# Substitutions in an antibody Fv directed at an Actinomadura PDZ domain-containing protein

The target was a PDZ domain-containing protein from Actinomadura, possibly a single domain of it: MIAMSTMKAPTTHGRIAAKYHNDWGKGPRVMSVEQGSKTAKSGLMVDDIIMKIDGKPCKTKAEMDAALADKRAGNPVSVVVDRDGRNTAFNVTLDPA

The starting binder was an antibody Fv: VH: QVQLVQSGGGVVQPGRSLKLSCLASGYSVTDHNSNWVKQRPGRGLEWIGRIYHDNGGVHYNQDFKDRFTISRDKSKNTLYLQMNSLRPEDTAVYYCARAEDGSFADWGQGTLVTVSS VL: DIQMTQSPSTLSASVGDRVTITCKASENIDNHLSWYQQKPGKAPKLLIYGASKLQTGVPSRFSGSGSGTDFTLTISSLQPDDFATYYCGQTFTRPRTFGQGTKVEVK

The predicted pose of the binder on its target:
């Protein structure tokens, strides 16, 4: 029964529930992750640098926001991060904005 | 093979400064985040801070921020811990460590610093 | 800061025993928990990361479990090489914080 995962309150934009510092040159660095969020449960870590969302490069917070513009809470996105110097890929289930 | 070789420790008087070194081999300090960790005798582990591989920026544990400085020299593949205004409670073994997947995967052998009158 | 509390502080065991050490976080850290082994005069050695993932080169008798706030390190059959002090450390947020340690010693 897939209907519950596809039938959600549609008005809430999705977000990656974290705070960032946009260090020069590489991408948004995760400074904190909300406790108990779907973002935290998806495996995002403090000090990850966001590199790509759904295959789209993200060098700034603005580019990350653009990559998420059409996404809703509960939608999955593929994320590539630089984690301690290694590119690491995983899915993030988006939290409500 | 990843190796971290530490140096620069010793016995110093209170109020003095000391700079610890950590020479990395088997990887570049620009490819992995590095950390410093303090362990007082008979005590647990205390994180001092992290230097970021990508830009050399540092995030400190607030308890150390005012007296300790983390830096690196990329051309020597070496990490540094500058310790100022040393106090008796700074007497400890100090470790450098390479981060991997958020954890400290490789550690230096440790450097003993003794601060005594 | 997230406080990490280990129990017991000291554990006496014999070769062949199943050893269990617990670690509690003061706040939810999901699975962002590591286990380290330290012998006297030596640096810590990473055993487990992500609560349950075995670090390369670590014997399979070591395992980790738990999520949220309660975590366990298990040694299924204690070997002579396993007498050491064990630390948990959280990797969820800064500052990185560690448990106070559990010393596993010869019964």
């Amino acid at each position: 029964m897939i209907a519950m995962s596809t039938m959600k309150a549609p008005t809430t934009h999705g977000r990656i529930a974290a705070k960032y510092h946009n260090d020069w040159g590489k991408g948004p660095r995760v400074m904190s992750v909300e406790q108990g969020s779907k973002t935290a449960k998806s495996g995002l870590m403090v000090d990850d640098i966001i590199m790509k969302i759904d295959g789209k490069p993200c060098k700034t917070k603005a580019e990350m926001d653009a990559a998420l513009a059409d996404k809703r809470a509960g939608n999955p996105v593929s994320v590539v991060v630089d984690r301690d110097g290694r590119n690491t890929a995983f899915n993030v289930t988006l939290d409500p904005a | 093979q990843v190796q971290l070789v530490q140096s620069g420790g010793g016995v110093v008087q209170p109020g003095r400064s000391l700079k610890l070194s950590c020479l990395a081999s088997g990887y570049s300090v620009t490819d992995h985040n590095s950390n410093w960790v303090k362990q007082r005798p008979g005590r647990g582990l205390e994180w001092i801070g992290r230097i970021y591989h990508d830009n050399g920026g540092v995030h400190y544990n607030q308890d150390f921020k005012d007296r300790f400085t983390i830096s690196r020299d990329k051309s020597k593949n070496t990490l540094y811990l500058q310790m100022n205004s040393l106090r008796p409670e700074d007497t400890a073994v100090y470790y450098c460590a390479r981060a991997e997947d958020g954890s400290f995967a490789d550690w230096g052998q440790g450097t003993l610093v003794t601060v005594s009158s | 800061d997230i406080q990490m509390t280990q129990s017991p502080s000291t554990l006496s065991a014999s070769v062949g025993d199943r050893v269990t050490i617990t670690c509690k976080a003061s706040e939810n850290i999901d699975n962002h928990l590591s286990w380290y082994q330290q012998k006297p005069g030596k640096a810590p050695k990473l055993l487990i990361y992500g609560a349950s993932k075995l670090q390369t080169g670590v014997p399979s008798r070591f395992s980790g479990s738990g999520s949220g706030t309660d975590f366990t390190l298990t040694i299924s059959s204690l070997q002579p090489d396993d007498f050491a002090t064990y630390y948990c450390g959280q990797t969820f947020t800064r500052p990185r914080t560690f448990g106070q340690g559990t010393k596993v010693e010869v019964k």

All structures and binding outcomes described here came from computation, and none was tested by experiment. Numbering is sequential along each chain. Binder residues are marked VH or VL, and unmarked residues belong to the target.

The site had two chemically distinct parts. The VH loops faced a charged surface that included R29, D47, D82, D84 and R86. The VL loops covered a less polar patch around Q35, A40, G43, M45 and V46, and also reached D47 through VL R94 and VL R96. Each variant was made from, and compared with, the best design so far, called the baseline.

## VH D101N

VH D101, in CDR-H3, formed a salt bridge with R86 and a backbone hydrogen bond to D84. With asparagine in its place, predicted binding was stronger, and the variant became the baseline. The backbone bond survived, but the salt bridge did not. Removing a negative charge near D84 may have outweighed that loss, particularly as VH E100 already paired with R86.

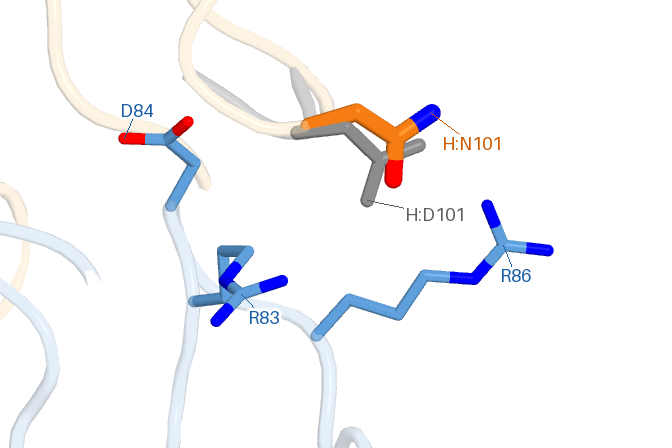
VH D101N, with the old side chain in gray, the new one in orange, and target residues R83, D84 and R86 in blue. Dashes in these pictures mark polar contacts in a single prediction; only those that persist from model to model count as bonds in the text.

## VH H59W

VH H59, in CDR-H2, only grazed M31. Tryptophan was predicted to weaken binding and was not kept. It made no lasting contact with the target, suggesting that the larger ring could not settle against the methionine.

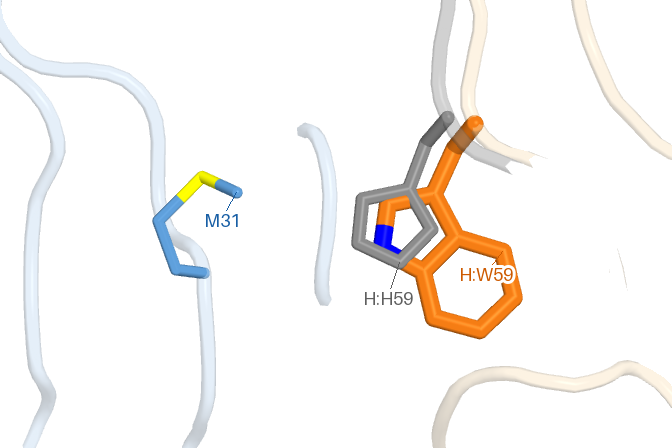
VH H59W beside target M31.

## VH N101A

VH N101 bonded to D84 through its backbone. Trimming it to alanine gave weaker predicted binding, so asparagine stayed. The backbone bond persisted, although VL D30 lost contact with K41. The polar amide may have suited these charged surroundings better than a methyl group.

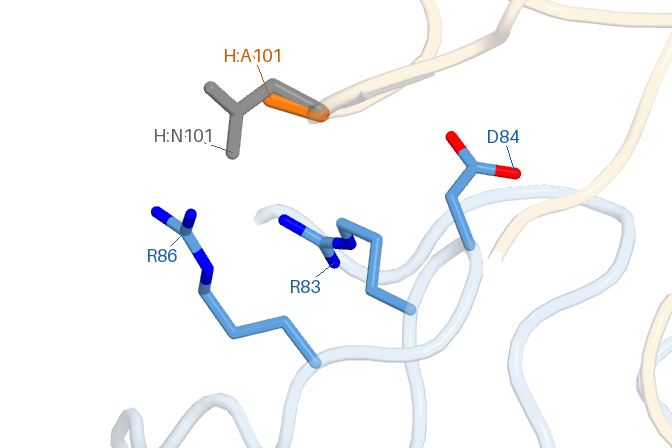
VH N101A with target R83, D84 and R86.

## VH R50S

VH R50, in CDR-H2, formed salt bridges with D47 and D84. Predicted binding was weaker with serine, and the baseline stood. The short side chain no longer engaged the target, and VL D30 lost its K41 contact. The acidic pair had probably lost a useful countercharge.

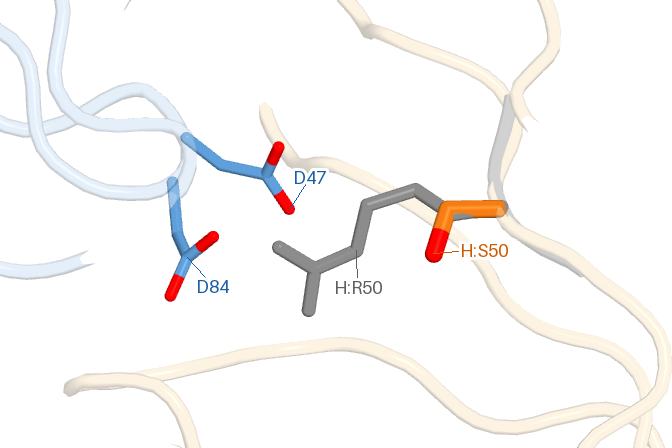
VH R50S with target D47 and D84.

## VH N101M

Methionine replaced VH N101, whose contact was the backbone bond to D84. The substitution was predicted to weaken binding and was dropped. Methionine kept that bond and also lay against R83, but the added packing apparently did not compensate for placing a nonpolar group among charges.

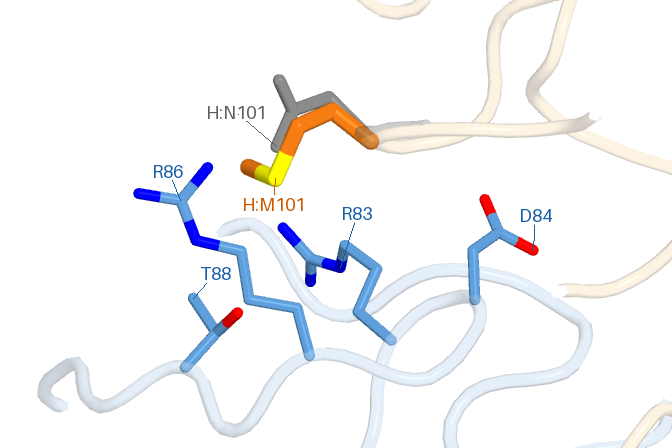
VH N101M with target R83, D84, R86 and T88.

## VH R50P, VH N101S and VL D30L

In the baseline, VH R50 paired with D47 and D84, the VH N101 backbone bonded to D84, and VL D30 rested against A40 and K41. Together, the substitutions made predicted binding far weaker, and none was kept.

Proline only brushed D47, serine retained the backbone bond, and leucine touched K41. Contacts from VH A99 to D84, VL N28 to Q35 and VL H32 to G43 disappeared. Losing the arginine probably contributed, as VH R50S suggested, and proline may have strained the backbone, but the effects could not be separated.

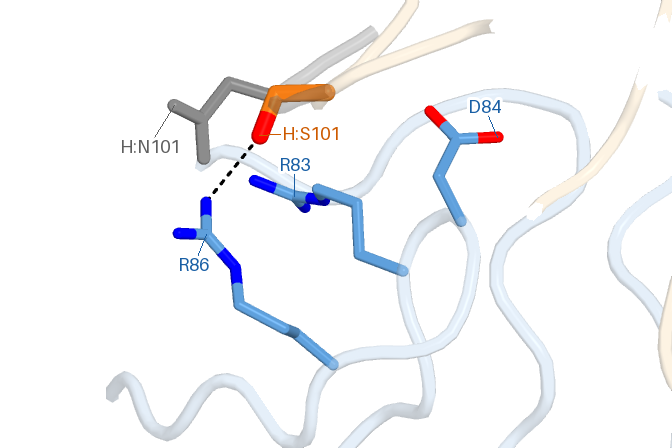
VH N101S with target R83, D84 and R86.

## VL D30V

VL D30, in CDR-L1, lay against the helical residues A40 and K41. Valine was predicted to strengthen binding and entered the baseline. It touched only A40, whose methyl group probably suited a small hydrophobic neighbor better than a carboxylate.

The changes extended beyond this position. VL F92 exchanged contact with Q35 for A40 and gained a main-chain hydrogen bond with the V46 backbone, while VH N101 lost its bond to D84 and VL R94 left M31.

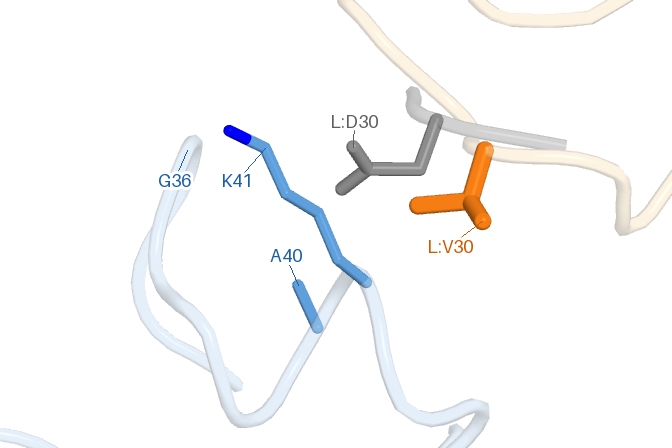
VL D30V with target G36, A40 and K41.

## VL R94Y

VL R94, in CDR-L3, lay against V46 and formed a salt bridge with D47. Tyrosine gave weaker predicted binding and was discarded. It packed against both residues and hydrogen-bonded to D47, but the salt bridge and the backbone bond between VL F92 and V46 were gone. The bulky ring may have displaced the loop.

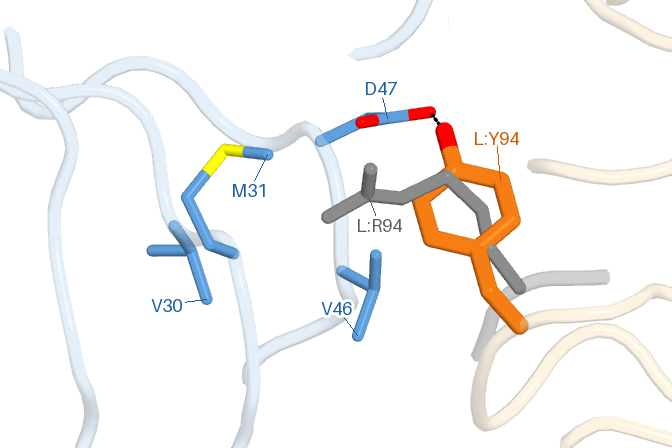
VL R94Y with target V30, M31, V46 and D47.

## VH D54K, VL T91S and VL F92Y

VH D54 paired with R29 and touched I49, VL T91 skimmed M45, and VL F92 packed against V33 and A40 while bonding to the V46 backbone. Predicted binding was far weaker for this combination, leaving the baseline unchanged.

Lysine turned to K26 and a salt bridge with D82, serine still skimmed M45, and tyrosine made only glancing contacts. VH N55 lost its bond to D23, and VL R94 left V46 and came close to the like-charged R29. Both the charge reversal and the loss of aromatic packing were plausible causes, but neither was tested alone.

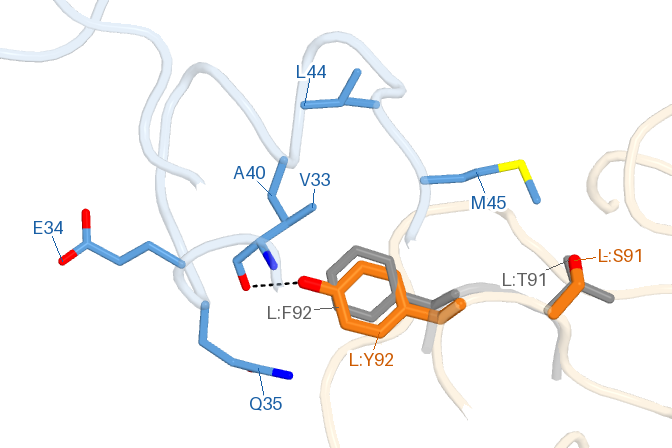
VL F92Y and VL T91S with target V33, E34, Q35, A40, L44 and M45.

## VH N101R

VH N101 now made only faint contact with M45, R83 and D84. Arginine left predicted binding about the same, so asparagine was retained. The new side chain lay against R86, and VL H32 gained a hydrogen bond to the G43 backbone. Repulsion between the arginines may have offset these gains.

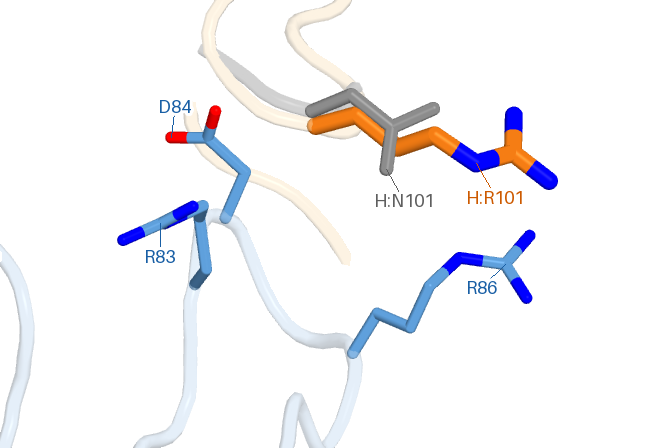
VH N101R with target R83, D84 and R86.

## VL V30F

VL V30 rested on A40. Enlarging it to phenylalanine was predicted to weaken binding, and valine remained. The ring reached K41 as well as A40, but a compact side chain probably fitted better against this helix.

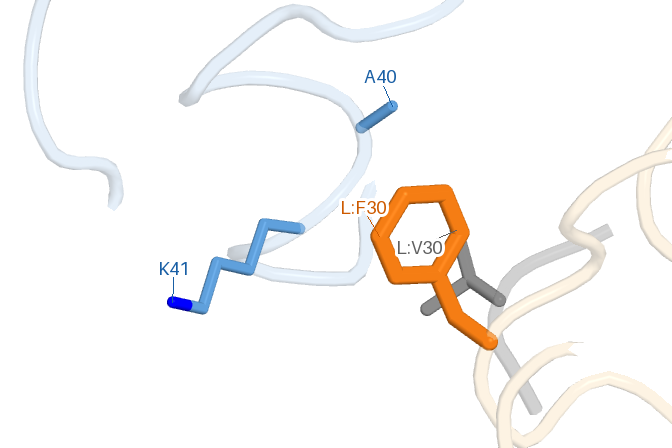
VL V30F with target A40 and K41.

## VL T91I

VL T91, in CDR-L3, scarcely reached M45. The isoleucine variant had weaker predicted binding and was set aside. Contact with M45 stayed marginal, VL R94 regained M31, and VL F92 lost its backbone bond with V46. The extra bulk may have shifted the loop without adding packing of its own.

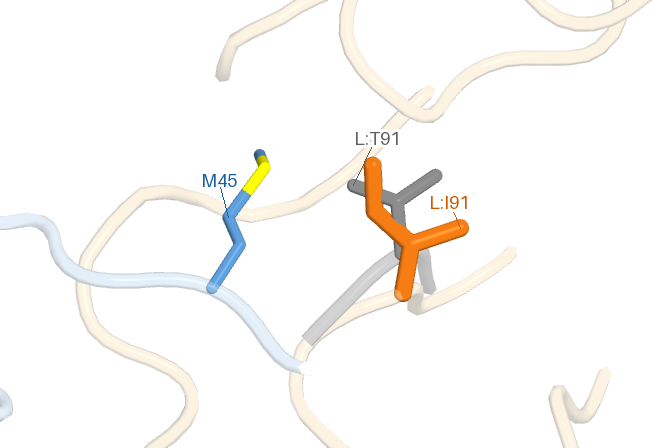
VL T91I beside target M45.

## VH N55Y

VH N55, in CDR-H2, hydrogen-bonded to the side chain and backbone of D23. Predicted binding was essentially unchanged with tyrosine, which was not adopted. The ring lay against R29 instead, apparently an even trade for the hydrogen bonds.

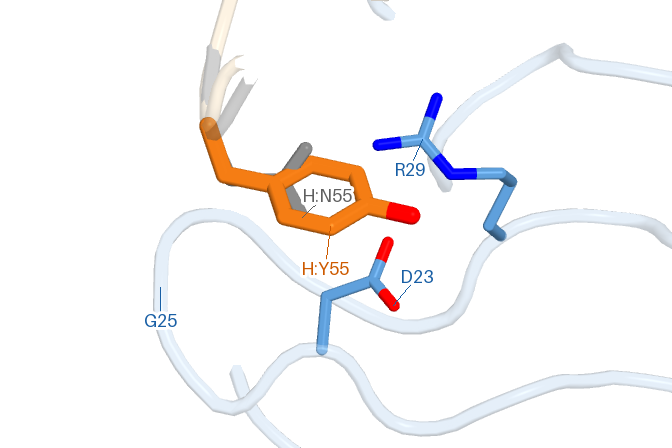
VH N55Y with target D23, G25 and R29.

## VH R50K, VL H32S and VL T93N

VH R50 bridged D47 and D84, VL H32 covered G43 and M45, and VL T93 touched V46. The combination was predicted to weaken binding and was not carried forward.

Lysine paired with D47 alone, while serine and asparagine only grazed M45 and V46, respectively. VL F92 also lost its V33 contact and its bond with V46. Thinner packing across the nonpolar patch was a likely cause, though no single substitution could be blamed.

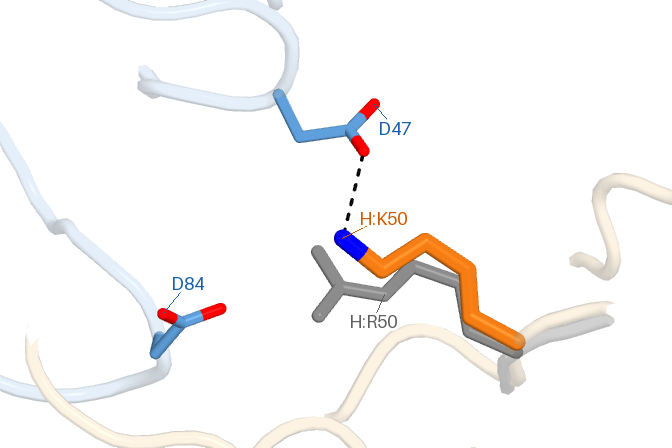
VH R50K with target D47 and D84.

## VL H32L

VL H32, in CDR-L1, lay over G43 and M45. With leucine, predicted binding was weaker, so histidine stayed. Leucine held M45 but not G43, and VL F92 gained contact with Q35 while losing its bond with V46. The exposed backbone around the glycine may have favored a polar partner.

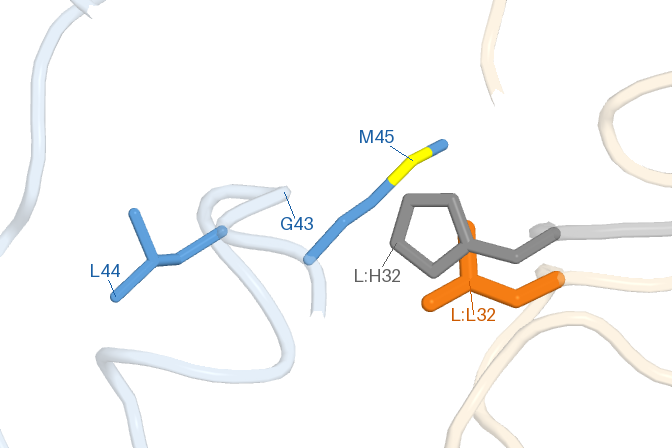
VL H32L with target G43, L44 and M45.

## VH S103F

VH S103, in CDR-H3, made slight contact with D84. Phenylalanine weakened predicted binding and was rejected. Its contact with D84 was also slight, while VH N101 recovered its bond to D84 and VL R94 its packing against M31. These contacts did not explain the result.

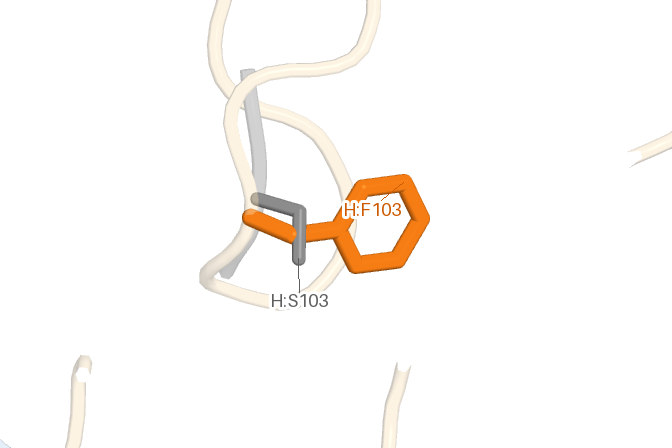
VH S103F, with no target residue near enough to be drawn.

## VH A99S

VH A99, in CDR-H3, sat against D84. Serine made no appreciable difference to predicted binding, and alanine was kept. The packing persisted, and the hydroxyl added no hydrogen bond to the target, which probably explained the indifference.

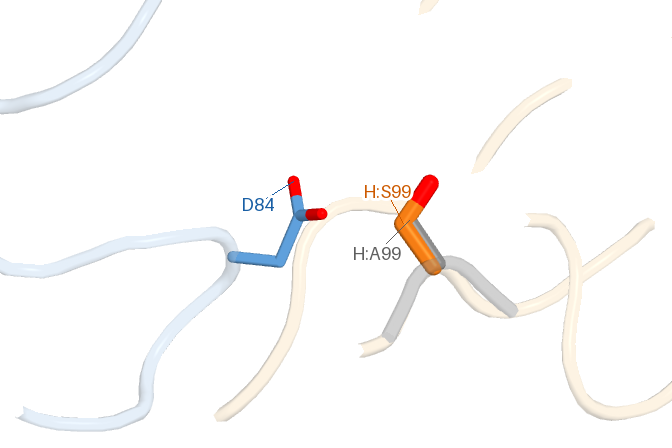
VH A99S beside target D84.

## VH Y52F, VL H32R and VL R94L

VH Y52, in CDR-H2, packed against R29 and D47 and hydrogen-bonded to D47. VL H32 covered G43 and M45, and VL R94 touched V46 and paired with D47. Together, the substitutions were predicted to strengthen binding, and all three entered the baseline.

VH F52 gave up the hydrogen bond but extended its packing to I49. VL R32 kept the histidine's contacts and added hydrogen bonds to the backbones of A40 and L44. VL L94 held V46 without a salt bridge. Elsewhere, VH R50 packed against D47 but lost its bridge to D84, VH H53 packed against D82, VH N101 regained its bond to D84, and VL F92 lost its bond with V46. The new backbone bonds and nonpolar packing may have outweighed the lost polar contacts, but no variant isolated any of the three substitutions.

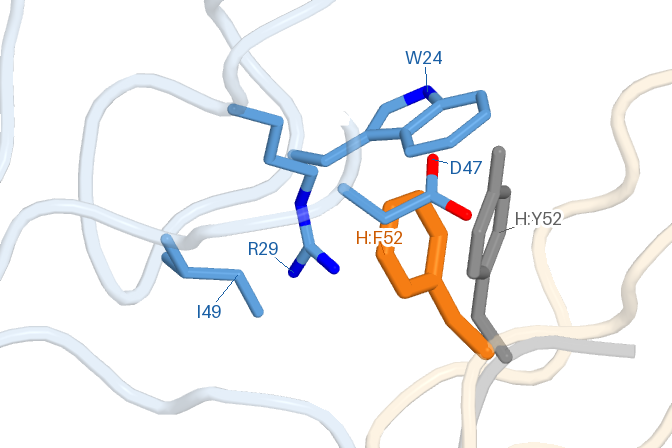
VH Y52F with target W24, R29, D47 and I49.

## The resulting design

The best design overall carried VH Y52F, VH D101N, VL D30V, VL H32R and VL R94L, and its predicted binding was far stronger than that of the starting Fv. Its interface was modelled with confidence.

Its sequence was: VH: QVQLVQSGGGVVQPGRSLKLSCLASGYSVTDHNSNWVKQRPGRGLEWIGRIFHDNGGVHYNQDFKDRFTISRDKSKNTLYLQMNSLRPEDTAVYYCARAENGSFADWGQGTLVTVSS VL: DIQMTQSPSTLSASVGDRVTITCKASENIVNRLSWYQQKPGKAPKLLIYGASKLQTGVPSRFSGSGSGTDFTLTISSLQPDDFATYYCGQTFTLPRTFGQGTKVEVK

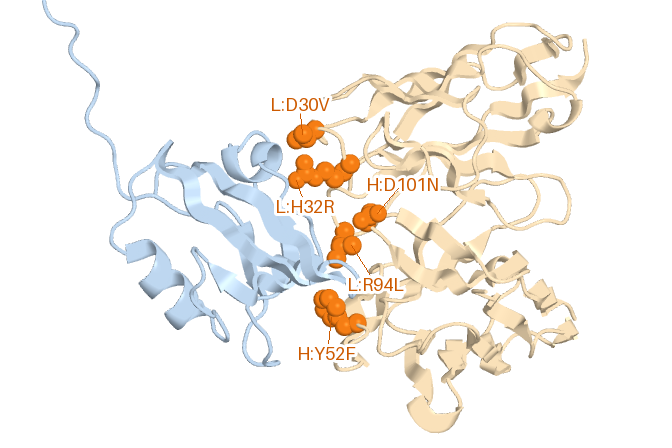
The whole final complex, with the target in pale blue, the binder in pale orange, and side chains that differ from the start as orange spheres.

## What the predictions favored

On the charged surface, the predictions favored positive partners for D47, supplied by VH R50 and VL R96, with an aromatic ring alongside at VH 52. The acidic VH D54 and VH E100 paired with R29 and R86. D84 was held by hydrogen bonds from VH H32, VH N33 and the CDR-H3 backbone, and D82 by VH H53, although several of these residues were never varied. At VH 101, neutral, polar asparagine was preferred to aspartate, alanine or methionine, and arginine did about as well.

On the less polar patch, they favored a compact hydrophobic residue at VL 30 against A40, and phenylalanine was retained at VL 92 against V33, Q35 and A40. A long hydrogen-bond donor at VL 32 and leucine at VL 94 were favored as a set with VH F52.

The predictions argued against shortening VH R50 to serine, placing leucine at VL 32, or adding bulk at VH 59, VH 103, VL 30 or VL 91. They also disfavored tyrosine at VL 94 and, in a combined variant, lysine at VH 54 with tyrosine at VL 92. Touching more of the target did not by itself strengthen predicted binding; the size and polarity of a side chain also appeared to matter.